The target is a bacterial AMP-binding enzyme.

Target sequence: MIVSAGYNIAGPEVEEALMRHPDVVEAAVIGRPDEARGHVVVAFAVLRAGARSDTEALRAFVKTELAPYKCPREIVLLDSLPRTATGKLQRFLLRTGSETGTDATADTHDDQR

Starting nanobody, numbered sequentially along the chain: QVQLVESGGGLVQAGGSLRLSCAASGYTLSDYDHGWFRQAPGKEREGVAAMRKSGRSTLYADSVKGRFTISRDKGKNTVYLQMDSLKPEDTATYYCAAYHFRNLSPSAIQWGQGTQVTVSS

Predicted structure:
């Protein structure tokens, strides 16, 4: 369950809406922390080979399928979703691509710490 | 050829610390995102810590936040996981991974061989 600006949003509902698009083979949805809304919906989609849809086309499609507050703030296209050898979705890896960075760096200088 | 070699695992008492190293070869650290994952016997591999290729963004699993720190040294082409306040439930084989976020297929993620961490109570 993703909470965005006080609304409860079921990730699977957003995933199913995306999957109704004929170009979408797989979809996954996470909540990303957001200063103003608490969280925002971020969706990840894998398109069929040869598909020409872009993220704006997908967002327009999802807006016809879902109430406005459930629609993803961002849709990210991936070549594939991150799964274990047994097929389980590794949502941790999705979070790494949607995470807002900090100004402080995790890099160390070239020397040991 | 991309290669990752983990080291620094071992047996440690609960409350202790270890630093894992992941020596990378065949690429420059800034070309890939990196993560540390762990797998306990009978369990699926789970993400522990990650760092974007820019080095400006890190992410931690809730179970390790505040105790573990991912870092890297570009001069040594090495990624680190500092593990403090270790608990018996941290016992697992730890793997370093290199990947590009856009290409998250299993075959596109480069894994090391793993290093064992055992935390005794």
């Amino acid at each position: 369950m993703i909470v965005s600006a006080g609304y409860n949003i079921a990730g699977p509902e957003v995933e199913e809406a995306l999957m109704r698009h004929p170009d979408v083979v797989e979809a996954a949805v996470i909540g990303r922390p957001d200063e103003a809304r608490g969280h925002v919906v971020v969706a990840f989609a894998v398109l069929r080979a040869g598909a020409r849809s872009d993220t704006e086309a997908l967002r327009a499609f999802v807006k016809t399928e879902l109430a406005p507050y459930k629609c993803p703030r961002e849709i990210v296209l991936l070549d594939s979703l991150p799964r274990t050898a047994t097929g389980k979705l590794q949502r941790f890896l999705l979070r790494t691509g949607s995470e807002t960075g900090t100004d402080a760096t995790a890099d160390t200088h070239d020397d040991q710490r | 050829q991309v290669q990752l070699v983990e080291s620094g695992g071992g047996l440690v008492q609960a409350g202790g610390s270890l630093r894992l190293s992941c020596a990378a070869s065949g690429y420059t650290l800034s070309d890939y995102d990196h993560g540390w994952f762990r797998q306990a016997p009978g369990k699926e591999r789970e993400g522990v810590a990650a760092m974007r290729k820019s080095g400006r963004s890190t992410l931690y699993a809730d179970s390790v936040k505040g105790r573990f720190t991912i870092s890297r040294d570009k001069g040594k082409n090495t990624v680190y996981l500092q593990m403090d306040s270790l608990k018996p439930e941290d016992t697992a084989t730890y793997y370093c991974a290199a990947y590009h976020f856009r290409n998250l297929s299993p075959s596109a993620i480069q894994w090391g061989q793993g290093t064992q961490v055992t935390v005794s109570s």

No experiment stands behind these structures or binding outcomes; all are computed predictions.

R102G is predicted to be binding-neutral. In the nanobody's CDR3, R102 makes a salt bridge with target D79 and hydrogen bonds to the backbones of D79 and L77. Glycine keeps only the backbone-to-backbone bond with D79, so the arginine side chain seems dispensable in this pose. The starting design remains the parent sequence.

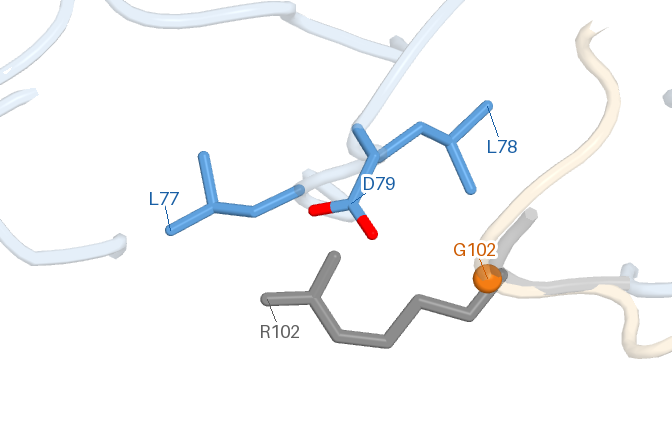
R102G near target L77, L78 and D79, with the old side chain in gray, the new in orange and target residues in blue. Only one of the repeated predictions is pictured each time, with dashes for its possible hydrogen bonds; the description keeps to bonds found in a majority of the models.

For the variant combining S57R and Y99P, predicted affinity declines. In the parent, S57 of CDR2 grazes target E99 and T100, while Y99 of CDR3 rests against target L93. The variant has no reliable pose. Proline removes an aromatic ring and constrains the backbone, a plausible cost, but either substitution could be responsible.

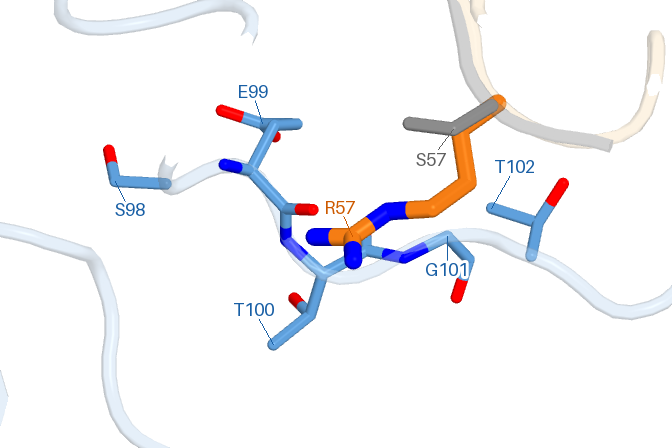
S57R overlaid on the parent's pose, near target E99, T100 and G101.

With Y99R and S105K together, the modelled interface binds worse. The pair replaces the ring against target L93 and the CDR3 serine whose backbone bonds to target S80, and no dependable pose emerges. A charged side chain may be a poor neighbor for leucine, though the two effects cannot be separated.

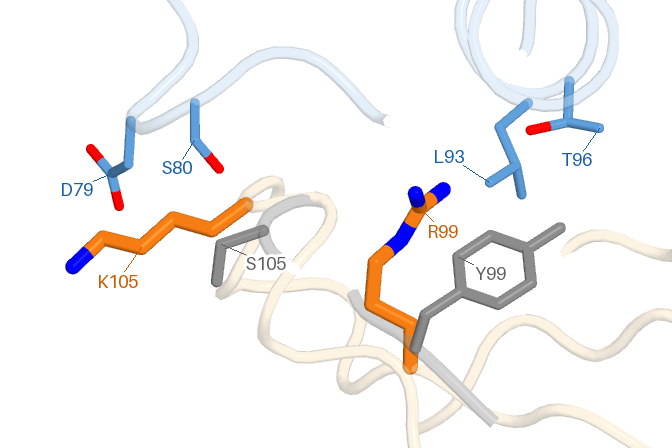
Y99R and S105K overlaid on the parent's pose, near target D79, S80, L93 and T96.

With S105F, the binder is expected to track the parent sequence closely. Phenylalanine keeps the backbone hydrogen bond to target S80 and adds packing against that residue, while binder L59 loses touch with target E99. A bond made through the backbone can survive a very different side chain.

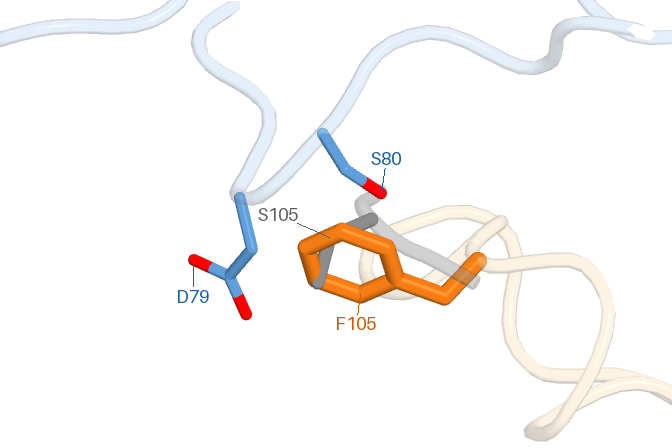
S105F beside target D79 and S80.

The pair S54R and F101M is computed to be binding-neutral. In CDR2, S54 only brushes target D107, and arginine finds no lasting partner. In CDR3, F101 lies against target F44, L78, L94 and G97, of which methionine retains just G97. That hydrophobic packing appears less important than it looks.

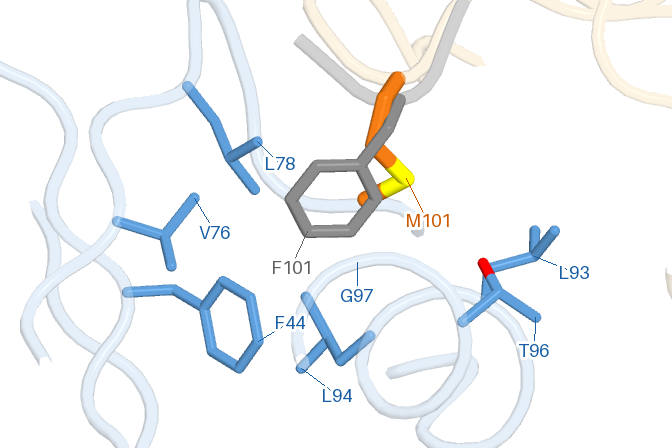
F101M among target F44, L78, L94 and G97.

For the L104G variant, predicted affinity holds steady. Removing this CDR3 leucine gives up its contact with target P82, and glycine merely skims target L78. The binder shifts and loses some other contacts, but its P106 takes over at P82, which may compensate.

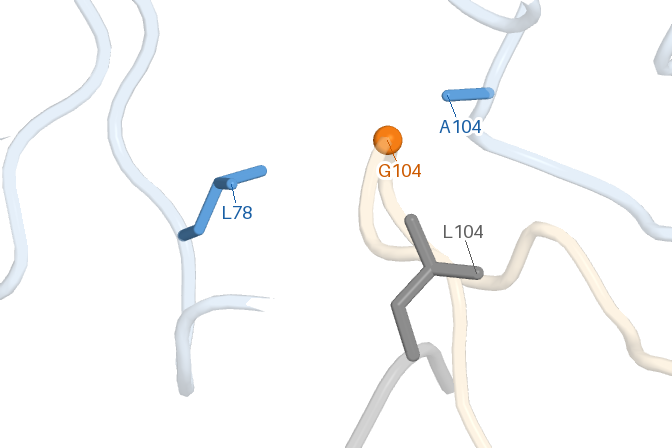
L104G near target L78 and A104, with the old binder overlaid on the new pose.

With L59I and F101K, the modelled interface binds no differently. In CDR2, isoleucine preserves leucine's packing against target F92, R95 and T96, dropping only E99. Lysine at 101 makes just glancing contacts in a shifted pose, again suggesting that the phenylalanine is replaceable.

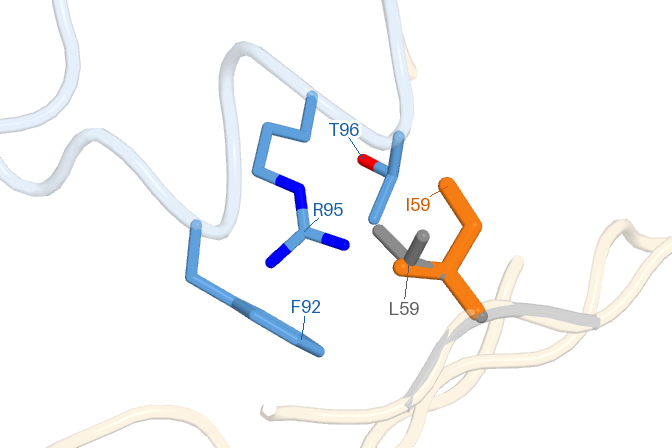
L59I against target F92, R95 and T96, with the old binder overlaid on the new pose.

A binder carrying R102V is expected to underperform the parent sequence. Valine cannot make arginine's salt bridge to target D79, and the complex has no trustworthy pose. Since glycine is tolerated here, the missing charge is an unlikely explanation. Valine's branching next to the backbone may instead disturb the loop.

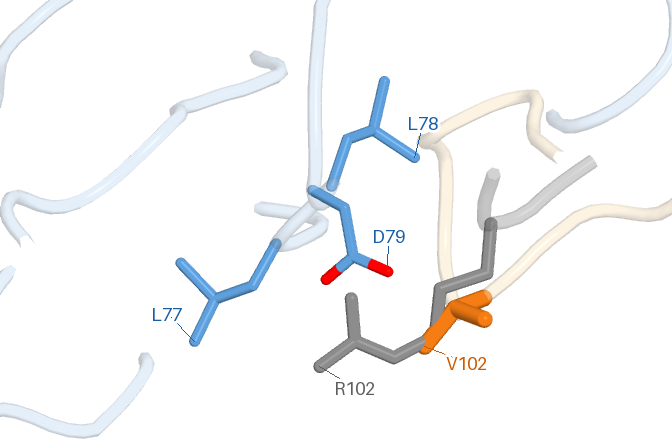
R102V overlaid on the parent's pose, near target L77, L78 and D79.

R56T is binding-neutral in the prediction. This CDR2 position trades a faint touch on target T102 and D103 for an equally faint one on T105. The salt bridge from binder R102 to target D79 also disappears, at no apparent cost.

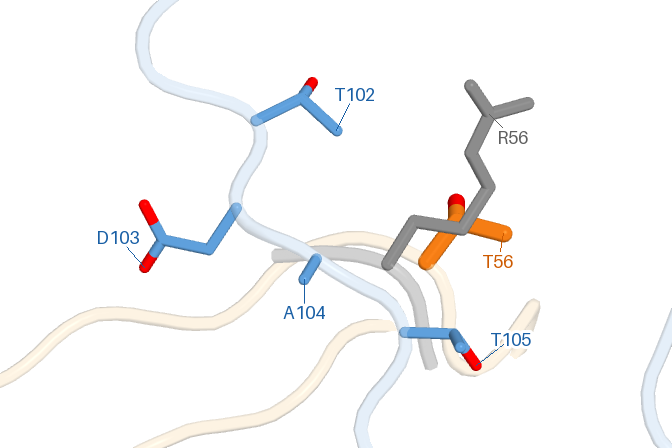
R56T near target T102, D103, A104 and T105.

For the R52H variant, predicted affinity improves. Arginine in CDR2 lies against T96 on a target helix, whereas histidine meets T100 in the loop beyond it. The binder repositions, giving up the salt bridge from its R102 to target D79. The compact ring may allow a better overall fit, although the contacts alone do not explain the gain. This becomes the parent sequence.

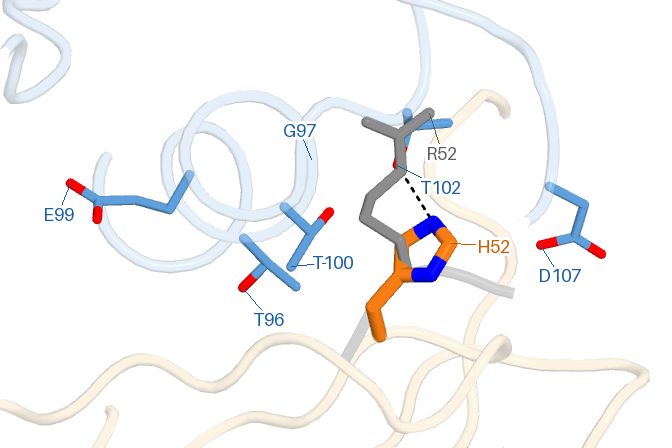
R52H near target T96, G97, E99 and T100.

With L104Y, the modelled interface binds far worse. Leucine now sits against both P82 and L93 of the target, and tyrosine in its place yields no reliable pose. The larger ring may not fit with CDR3 arranged as it is in this parent.

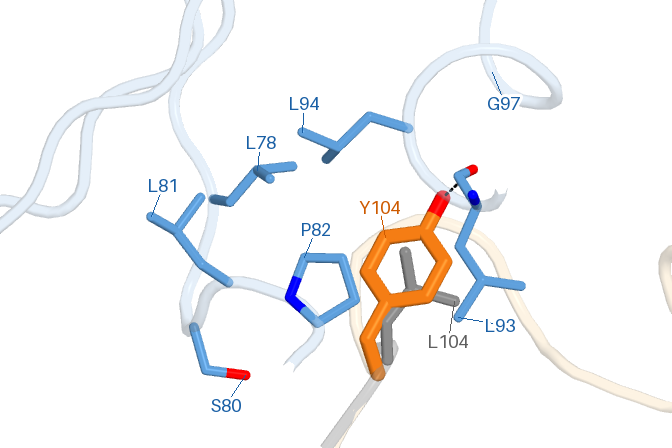
L104Y near target L78, P82, L93 and L94.

Carrying Y99Q and F101T, the binder is expected to fall far short of the parent sequence. Y99 covers target L93 and T96, and F101 reaches target F44, L94 and G97. With both rings replaced by smaller polar groups, no convincing pose remains, and neither substitution can be blamed alone.

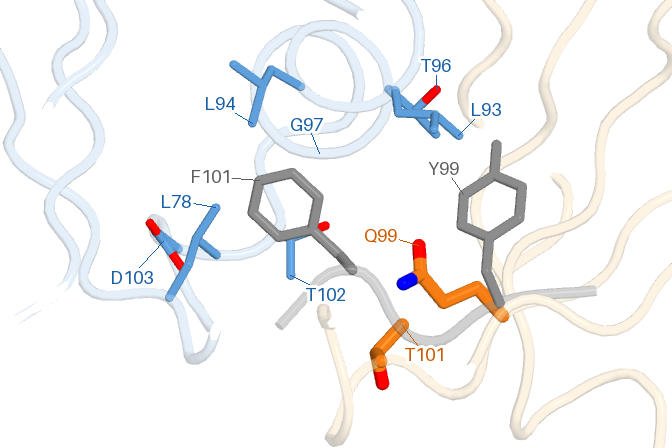
Y99Q and F101T overlaid on the parent's pose, near target L93, L94, T96 and G97.

F101H is predicted to be binding-neutral. Histidine keeps the contact with target G97 and lets go of F44 and L94, while the binder shifts and its framework E44 settles against target T86. A smaller, more polar ring seems adequate, but the parent is unchanged.

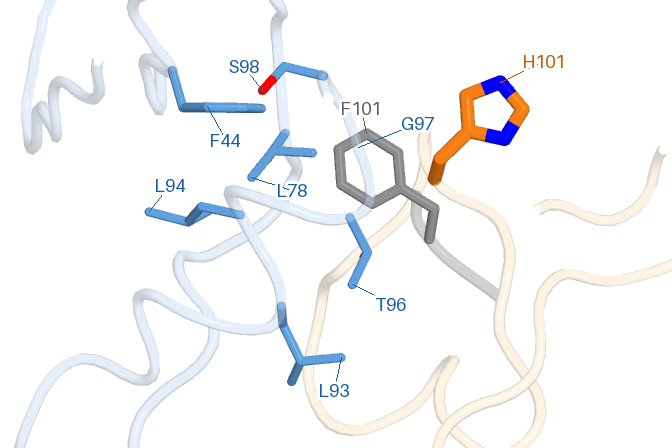
F101H near target F44, L94 and G97.

For the F101V variant, computed affinity declines. Valine also keeps only target G97, so that narrowing cannot by itself explain the result. As the pose moves, binder H52 gains target E99, but binder S57 and L59 lose target T100 and E99, respectively. A short, branched side chain may seat the loop less well.

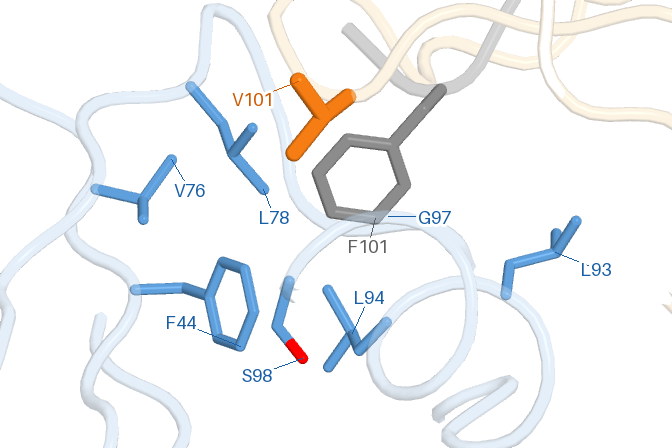
F101V near target F44, L94 and G97.

With Y99W and F101H together, the modelled interface binds better. Tryptophan covers target L93 and T96, as tyrosine did, with a broader ring. Histidine touches target G97 and now hydrogen bonds to the backbone of target E99. In the shifted pose, binder H52 and S57 also engage that glutamate, and the backbone of binder Y60 bonds to target R95. F101H alone is neutral, so the gain probably comes from tryptophan or from the pairing. Both carry forward into the new parent sequence.

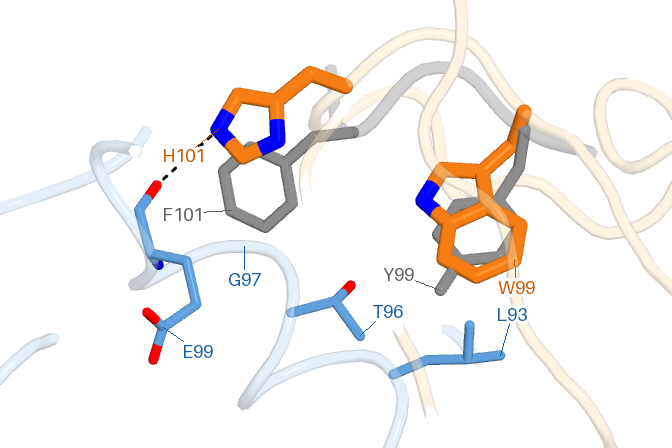
Y99W and F101H near target L93, T96, G97 and E99, with the old binder overlaid on the new pose.

With L59I and R102H, the binder is expected to underperform the parent sequence. By now R102 has new partners, forming a salt bridge with target E74, packing against V76 and G97, and bonding to the G97 backbone. Histidine only grazes target L77, L78 and D79. Isoleucine again loses target E99, and binder H101 loses its bond there too. Because L59I was tolerated in an earlier pair, R102H is the likelier cause, though it is not isolated.

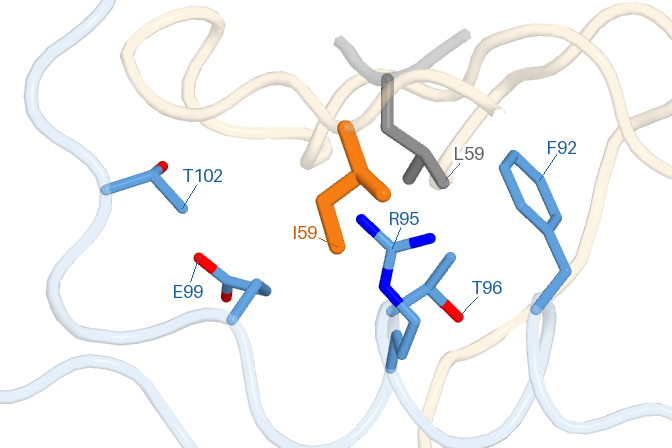
L59I near target F92, R95, T96 and E99.

L104Y, made in the current parent, is a predicted gain for binding. Leucine touches target P82, L93 and L94. Tyrosine packs against L78, P82 and L93 and adds hydrogen bonds to T96 and the backbones of L93 and G97, suiting a site that mixes greasy and polar groups. The same substitution fared far worse before Y99W and F101H, so that pair probably creates a pose with room for the ring. It is kept.

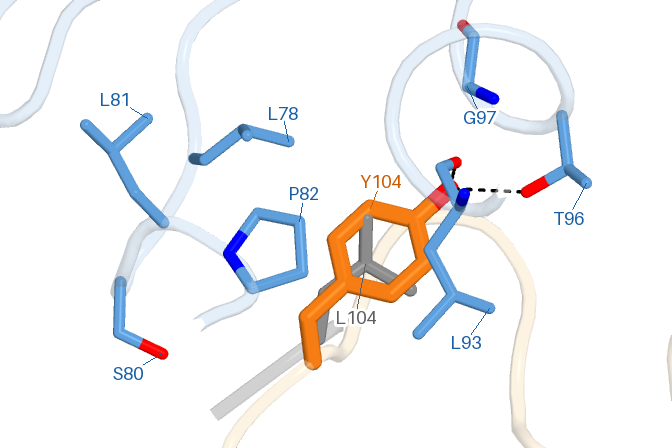
L104Y among target L78, P82, L93, T96 and G97.

The best design combines R52H, Y99W, F101H and L104Y, and is predicted to bind far better than the starting nanobody.

Final sequence: QVQLVESGGGLVQAGGSLRLSCAASGYTLSDYDHGWFRQAPGKEREGVAAMHKSGRSTLYADSVKGRFTISRDKGKNTVYLQMDSLKPEDTATYYCAAWHHRNYSPSAIQWGQGTQVTVSS

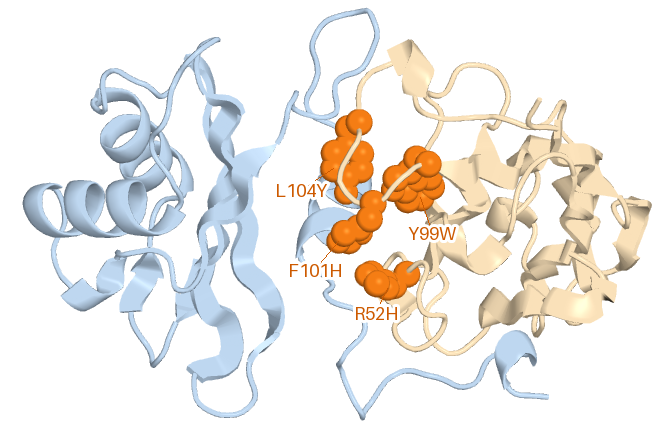
The final complex, with the target in pale blue, the binder in pale orange and side chains that differ from the start as orange spheres.

The predictions favor a binder that covers the target helix from F92 to G97 with hydrophobic side chains and meets the following loop with polar ones. Binder F37, A50 and L59 lie over target F92, and a large aromatic at binder position 99 covers L93 and T96. Histidines at binder positions 52 and 101, along with S57, engage the loop around target E99. Once W99 and H101 are present, tyrosine at 104 supplies both packing and hydrogen bonds, and arginine at 102 is worth keeping for its reach to target E74.

The models disfavor valine at binder position 101 or 102, and every tested pair that removes the aromatic ring at 99. Changes at 56 and 105 alone make little predicted difference. Above all, a side chain's value here depends on its neighbors: tyrosine at 104 is favored with the remodelled CDR3 and strongly disfavored without it.